# Designing a minibinder against profilin

Target, profilin: MSWQGYVDEQLVGTGNITAAVIIGAADGSTWATSKNWTLKGGEGAGIVALYKNPADSFAKGITAGGVKYMAIKADDRSIYGKKGATGIVVVKTTQCIIIGYYDETKQPGNAAVVCEKLGDYLIENGY

Starting binder: DAKRFLVKFARELQKALESGNIEKVIRVMERYFKIAEESEEGSDEAFEEFLDVMESFMEFFFPKFTPREQRELMEVYRYLKRKRRRRR

Computed backbone of the complex, before any changes:
């Protein structure tokens, strides 16, 4: 399955994610992105940088799509952010970082489960 | 000040979650509610933000709790929400 296939089918296609991006863990370059939502310049690298000290996310927030989210969880694997009824789920694998955006029509916990499940699959397959 | 209070609250909730002990999560919620209630940082705006952090935490992590833990968290949440309203 292609990287775009993961975004379109395993993230957005589940009905639990509104939009998604997969970036490379080394430099934050976009590997695949859903339509009508994307990271702005520098945001991919900014997310990669948060993983140098994930706890910084609580003080700095997580910026994606031009929006700054408040951190609710931040560790070496996962960073969850929220702003009102919307939010972001960020999951780091060996080679990439999954970023799922959910709008007010979705359940944050279900969005997190979907992103974490794909993260597990990618890690198991060497990614 | 209020931002630092909420950041500490969110961090302490994460630590309590990692312990696997729901009672520790509840104690963190209650401790930070009491701090907010007793300080000048306990303005109406600060209480709304405190509740928003609690709600966000529950929304993200509710599926990971057992039915018993879910009921305990909902009881604490409802209690604290009612107590905030009595201040006004």
């Amino acid at each position: 399955m292609s990287w775009q296939g993961y975004v379109d089918e395993q993230l957005v296609g589940t009905g639990n994610i509104t939009a998604a991006v997969i970036i490379g863990a080394a430099d934050g370059s976009t590997w695949a992105t859903s339509k009508n939502w994307t990271l702005k310049g520098g945001e991919g690298a900014g997310i990669v940088a948060l993983y140098k000290n994930p706890a910084d996310s609580f003080a700095k927030g997580i910026t994606a799509g031009g929006v700054k989210y408040m951190a609710i969880k931040a560790d070496d694997r996962s960073i969850y952010g929220k702003k009102g009824a919307t939010g972001i789920v960020v999951v780091k694998t060996t080679q990439c970082i999954i970023i799922g955006y959910y709008d007010e029509t979705k359940q944050p916990g279900n969005a997190a489960v979907v992103c974490e499940k794909l993260g597990d699959y990618l890690i198991e397959n060497g990614y | 000040d209020a931002k630092r209070f909420l950041v500490k609250f969110a961090r302490e909730l994460q630590k309590a979650l990692e312990s696997g002990n729901i009672e520790k999560v509840i104690r963190v919620m209650e401790r930070y509610f009491k701090i907010a209630e007793e300080s000048e940082e306990g303005s109406d705006e600060a209480f709304e933000e405190f509740l928003d952090v609690m709600e966000s935490f529950m929304e993200f992590f509710f599926p990971k709790f057992t039915p018993r833990e879910q009921r305990e968290l909902m009881e604490v949440y409802r209690y604290l929400k009612r107590k905030r309203r009595r201040r006004r």

Every structure and binding outcome here is computed from a model, and none is measured.

## 1. Glu59Arg and Phe61Leu

In the binder's third helix, Glu59 forms a salt bridge with target Lys82 and touches Pro108 and Gly109, while Phe61 rests against target Lys73 and Tyr80. Would this candidate be preferred over the baseline, the best design so far?

Result: No, the baseline is predicted to bind far better. The candidate has no reliable bound structure. Putting a positive charge beside Lys82 is a plausible cause, though the replacements are not separated.

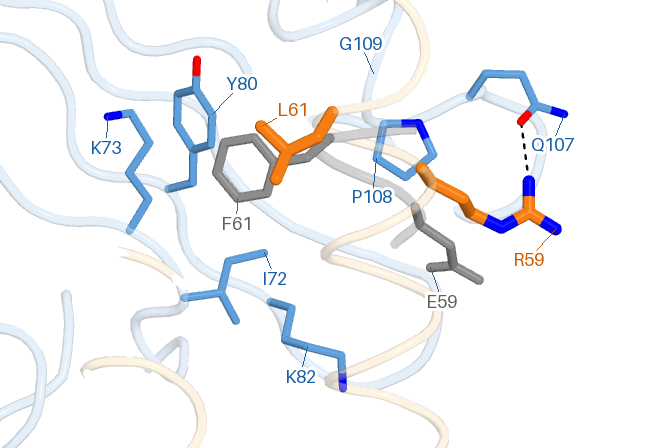
Glu59Arg and Phe61Leu near target Tyr80 and Lys82, with old side chains gray, new ones orange and target residues blue. Dashes in these pictures mark polar contacts in a single prediction; the text counts only contacts that most of the models share.

## 2. Ala10Tyr, Arg11Trp and Phe61Val

Ala10 and Arg11, in the binder's first helix, lie against target Phe58, and Phe61 meets target Lys73 and Tyr80. Would these replacements be a gain or a loss for binding?

Result: A large predicted loss. The model cannot place the binder with confidence. The bulky new rings may crowd Phe58, and valine also suits a helix poorly.

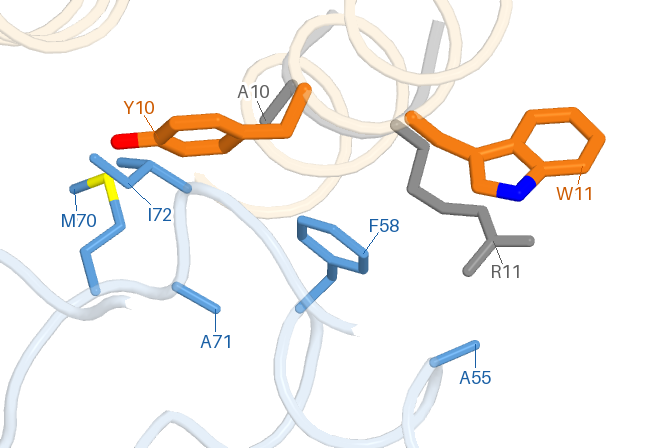
Ala10Tyr and Arg11Trp near target Phe58 and Ile72.

## 3. Phe57Leu and Phe60Ile

Binder Phe57 grazes target Ile72. Binder Phe60 sits among target Ile72, Tyr80, Gly81, Lys82, Tyr102 and Pro108. Should this candidate be prioritized?

Result: No, predicted binding falls, and the placement is uncertain. Both side chains stay hydrophobic, so shape may matter: isoleucine branches close to the backbone and could fit this pocket awkwardly.

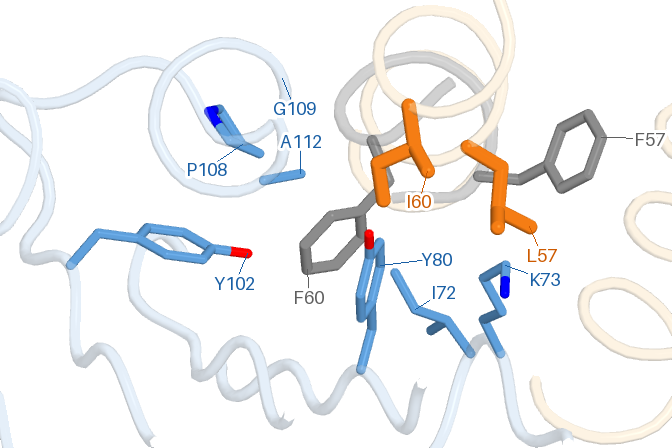
Phe60Ile and Phe57Leu near target Ile72, Tyr80 and Tyr102.

## 4. Gln14Asp, Phe57Val and Phe60Gln

Binder Gln14 touches target Phe58 and Lys73 and hydrogen-bonds to the Ala74 backbone. Binder Phe57 and Phe60 both reach target Ile72, with Phe60 filling the adjoining pocket. Does this candidate have better affinity than the baseline?

Result: No, predicted affinity is poorer, with no dependable pose. Glutamine may be too polar for the pocket, and aspartate cannot normally donate a hydrogen bond to a backbone carbonyl.

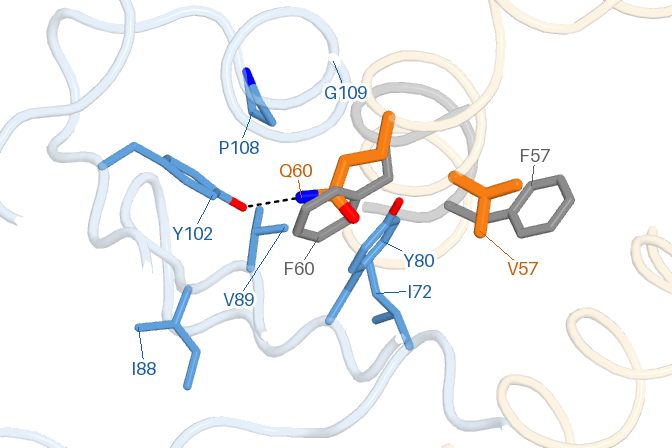
Phe60Gln and Phe57Val near target Ile72, Tyr80 and Pro108.

## 5. Ala10Leu and Gln14Asn

Binder Ala10 touches only target Phe58, while Gln14, a turn away, meets Phe58, Lys73 and the Ala74 backbone. How do these replacements affect the bound state?

Result: The modelled bound state is greatly stabilised, and this candidate becomes the baseline. Leu10 spans target Phe58 and Ile72, and Asn14 hydrogen-bonds to the backbone of both Ile72 and Ala74. Binder Lys3 and Val7 also reach target Ala59. Fuller hydrophobic packing and a shorter amide that matches the strand edge probably work together.

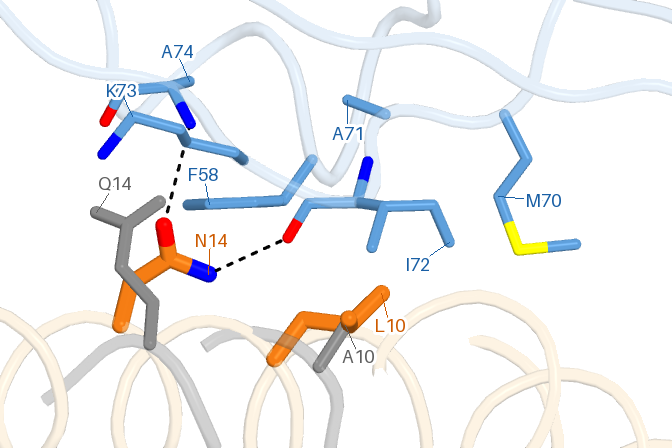
Gln14Asn and Ala10Leu near target Phe58, Ile72 and Ala74.

## 6. Val53Ile and Ser56Gln

In the binder's third helix, Val53 contacts target Met70, and Ser56 contacts target Ile72 and Lys82. Is this candidate an improvement or a regression?

Result: A predicted regression. The larger side chains keep the same partners, while binder Arg11 trades a hydrogen bond to the target's Ala55 backbone for a salt bridge with Asp56. These contacts do not clearly explain the decline.

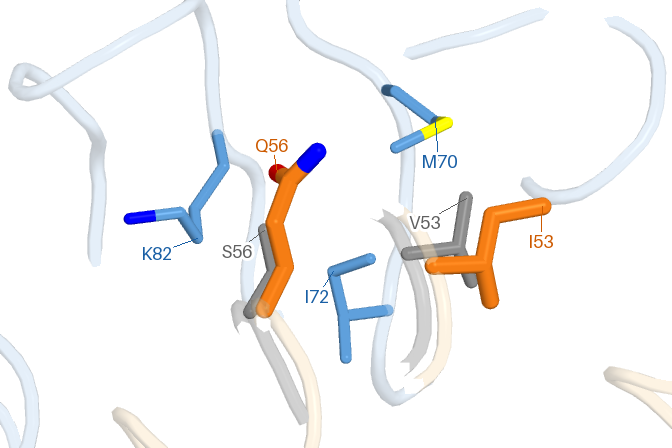
Ser56Gln and Val53Ile near target Met70, Ile72 and Lys82.

## 7. Leu10Glu and Glu49Arg

Binder Leu10 lies against target Phe58 and Ile72, while binder Glu49 just brushes target Met70. Would this candidate be preferred over the baseline?

Result: No, the baseline is expected to bind far better. No convincing complex emerges. Burying a charge on the hydrophobic patch at position 10 is the likelier problem, although Arg49 may contribute.

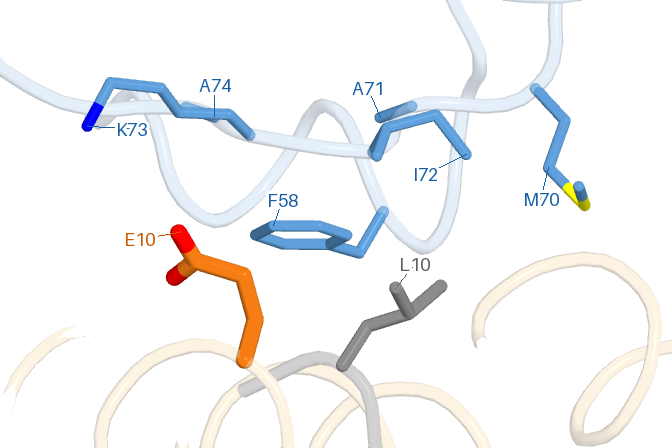
Leu10Glu near target Phe58 and Ile72.

## 8. Phe60Thr and Pro63Thr

Binder Phe60 fills the pocket by target Tyr80 and Tyr102, and binder Pro63 rests on target Gly109. Would threonine at both sites be a gain or a loss?

Result: A predicted loss. Thr60 keeps only Ile72 and Tyr80, and Thr63 makes no lasting contact. Binder Phe57 also loses target Ile72, and binder Glu59 loses Pro108. Threonine seems too small and polar to fill the pocket.

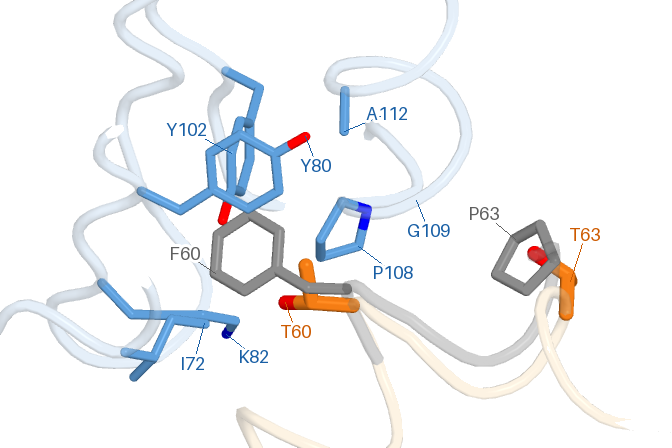
Phe60Thr and Pro63Thr near target Tyr80, Tyr102 and Gly109.

## 9. Asn14Leu and Phe61His

Binder Asn14 touches target Phe58 and bonds to the Ile72 and Ala74 backbone. Binder Phe61 contacts target Lys73 and Tyr80. Does this candidate deserve priority?

Result: No, modelled binding falls. Leu14 touches only Lys73, and His61 only Tyr80, while binder Val7 and Arg11 lose contacts. Leucine's side chain cannot hydrogen-bond, which probably loosens the first helix despite some new contacts elsewhere.

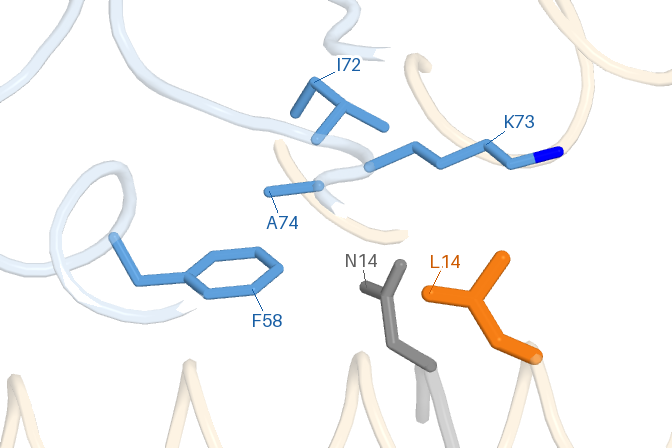
Asn14Leu near target Ile72, Lys73 and Ala74.

## 10. Lys3Arg, Glu49Asp and Phe60Lys

Binder Lys3 hydrogen-bonds to the target's Ala59 backbone, Glu49 skims target Met70, and Phe60 occupies the pocket by target Tyr80. Does this candidate have better affinity than the baseline?

Result: No, predicted affinity is much poorer, and the pose is unresolved. The first two replacements preserve charge, so suspicion falls on Lys60, which brings a positive charge into a largely hydrophobic pocket beside target Lys82.

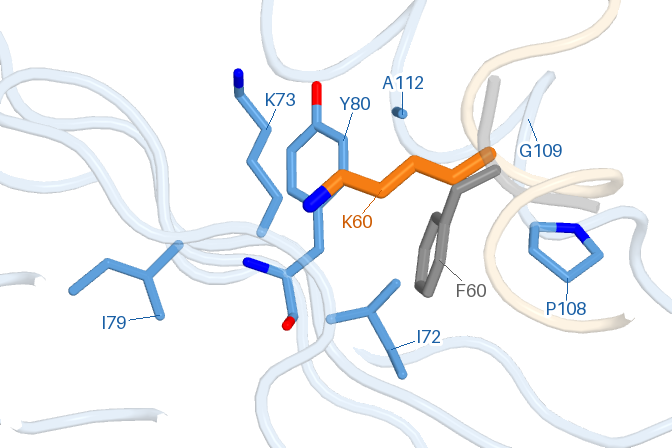
Phe60Lys laid onto the baseline's pose, near target Ile72, Tyr80 and Pro108.

## 11. Phe60Leu and Lys64Glu

Binder Phe60 reaches across the pocket from target Ile72 to Pro108, while binder Lys64 has no stable partner on the target. What is the impact on the bound state?

Result: Its predicted stability is about the same, so the baseline stays. Leu60 retains Ile72, Tyr80 and Pro108, and Glu64 lightly touches target Val113. The pocket apparently does not require an aromatic ring.

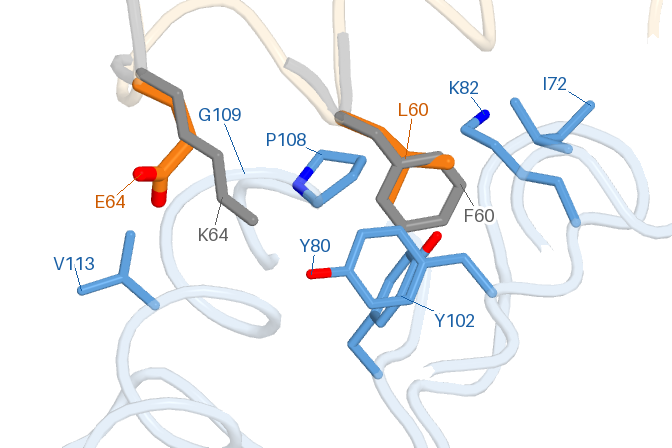
Phe60Leu and Lys64Glu near target Tyr80, Pro108 and Val113.

## 12. Glu59Phe and Phe61Gln

Binder Glu59 pairs with target Lys82, touches Pro108 and makes a backbone hydrogen bond with Gly109. Binder Phe61 meets target Lys73 and Tyr80. Is this an improvement or a regression?

Result: Neither; predicted binding is on par, and the baseline stays. Phe59 keeps the backbone bond, and Gln61 keeps Lys73. New salt bridges, from binder Asp52 to target Lys82 and binder Lys64 to target Glu116, may offset what is lost.

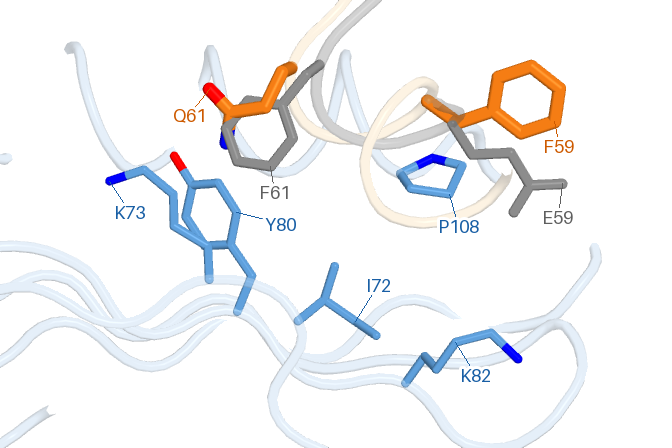
Glu59Phe and Phe61Gln near target Lys73, Tyr80 and Lys82.

## 13. Asn14Thr, Glu49Ala and Glu59Ile

Binder Asn14 bonds to the target's strand edge, Glu49 lies at the fringe by target Met70, and Glu59 pairs with target Lys82. Would this candidate be preferred over the baseline?

Result: No, the baseline is computed to bind far better. The candidate finds no trustworthy pose. Threonine probably cannot reproduce the amide's hydrogen bonds, and both it and isoleucine branch near the helical backbone. The lost salt bridge alone seems insufficient, given candidate 12.

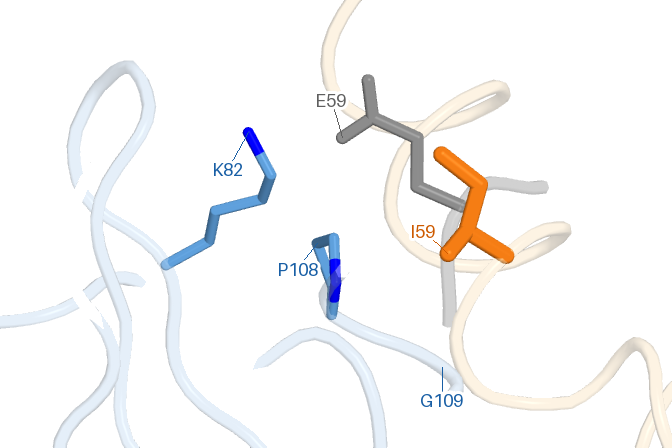
Glu59Ile laid onto the baseline's pose, near target Lys82, Pro108 and Gly109.

## 14. Phe60Leu and Phe61Leu

Binder Phe60 fills the pocket on one side of target Tyr80, while Phe61 contacts Tyr80 and Lys73. Would a pair of leucines be a gain or a loss?

Result: A predicted gain, making this the baseline. Leu60 contacts target Ile72, Tyr80, Tyr102 and Pro108, and Leu61 keeps Lys73 and Tyr80. Binder Leu17 now reaches target Lys73, and Pro63 reaches Val113. The smaller pair may let the helices settle more closely. Leu61 also appears in candidate 1, which strengthens the case against Arg59 there.

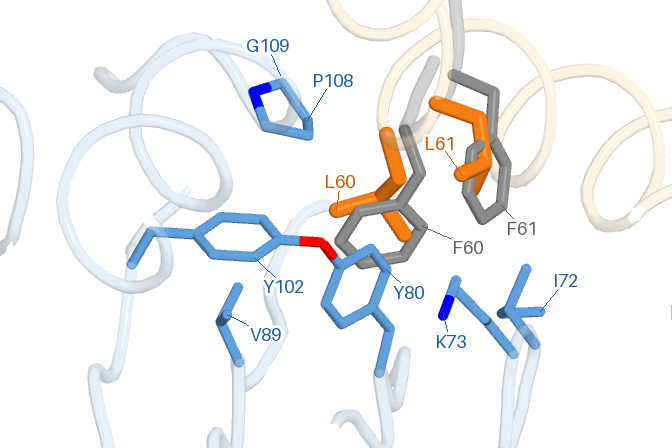
Phe60Leu and Phe61Leu near target Ile72, Lys73 and Tyr80.

## 15. Val7Ile and Glu18Val

Binder Val7 rests against target Phe58 and Ala59, while binder Glu18 sits near the similarly charged target Asp75. Should this candidate be prioritized?

Result: No, expected binding falls. Ile7 keeps the same partners, and Val18 has no persistent contact. Binder Lys3 also leaves the vicinity of target Lys68. Removing like-charge pairs would ordinarily help, so the contacts leave this result unexplained.

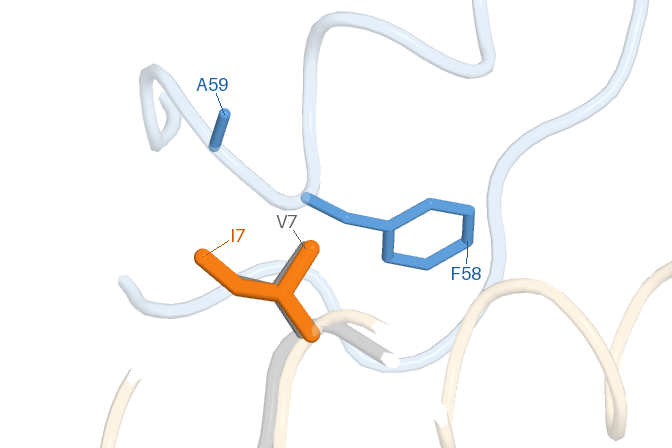
Val7Ile near target Phe58 and Ala59.

## 16. Pro63His, Gln70Phe and Tyr79Ser

Binder Pro63 touches target Gly109 and Val113. Gln70 and Tyr79, in the binder's fourth helix, make no regular target contact. Does this candidate have better affinity than the baseline?

Result: Yes, predicted affinity is better, and all three replacements are kept. His63 hydrogen-bonds to target Tyr80 and retains Val113. Binder Leu10 gains target Met70, Asp52 pairs with Lys82, and Phe62 meets Gly109, while Leu17 loses Lys73. His63 is the most direct explanation, but Phe70 and Ser79, still away from the target, could act through the fold.

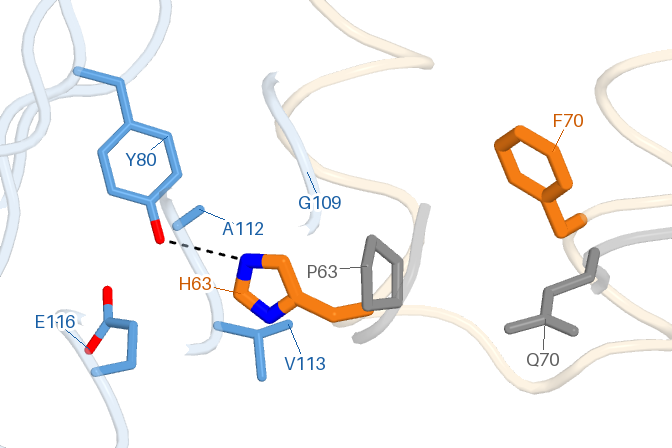
Pro63His and Gln70Phe, with target Tyr80, Gly109 and Val113.

## What profilin wants from a binder

Candidate 16 is the best overall, with a confidently modelled interface and far better predicted binding than the start. It carries Ala10Leu, Gln14Asn, Phe60Leu, Phe61Leu, Pro63His, Gln70Phe and Tyr79Ser.

Final binder: DAKRFLVKFLRELNKALESGNIEKVIRVMERYFKIAEESEEGSDEAFEEFLDVMESFMELLFHKFTPREFRELMEVYRSLKRKRRRRR

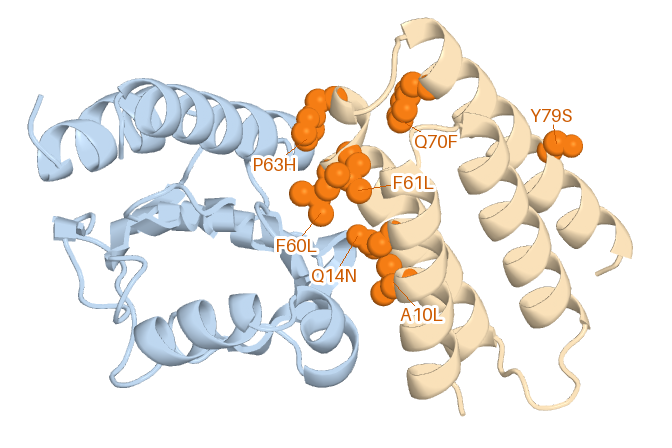
The final complex, with the target pale blue, the binder pale orange and the replaced side chains as orange spheres.

On the binder's first helix, the predictions favor a medium-sized hydrophobic side chain at position 10, against target Phe58, Met70 and Ile72. At position 14 they favor a short amide that bonds to the target's Ile72 and Ala74 backbone.

On the third helix, they favor leucines at 60 and 61 around target Tyr80, with a hydrogen-bonding histidine at 63. Phenylalanine also serves at 60, and position 61 tolerates some variety. Target Lys82 usually has an acidic partner, either binder Asp52 or Glu59.

The predictions disfavor charge at 10 or 60, polar or beta-branched residues at 60, arginine at 59 and loss of the amide at 14. Extra bulk that reaches no new partner, as at 7, 53 and 56, shows no benefit. Because the replacements come in groups, these preferences for individual positions remain inferences.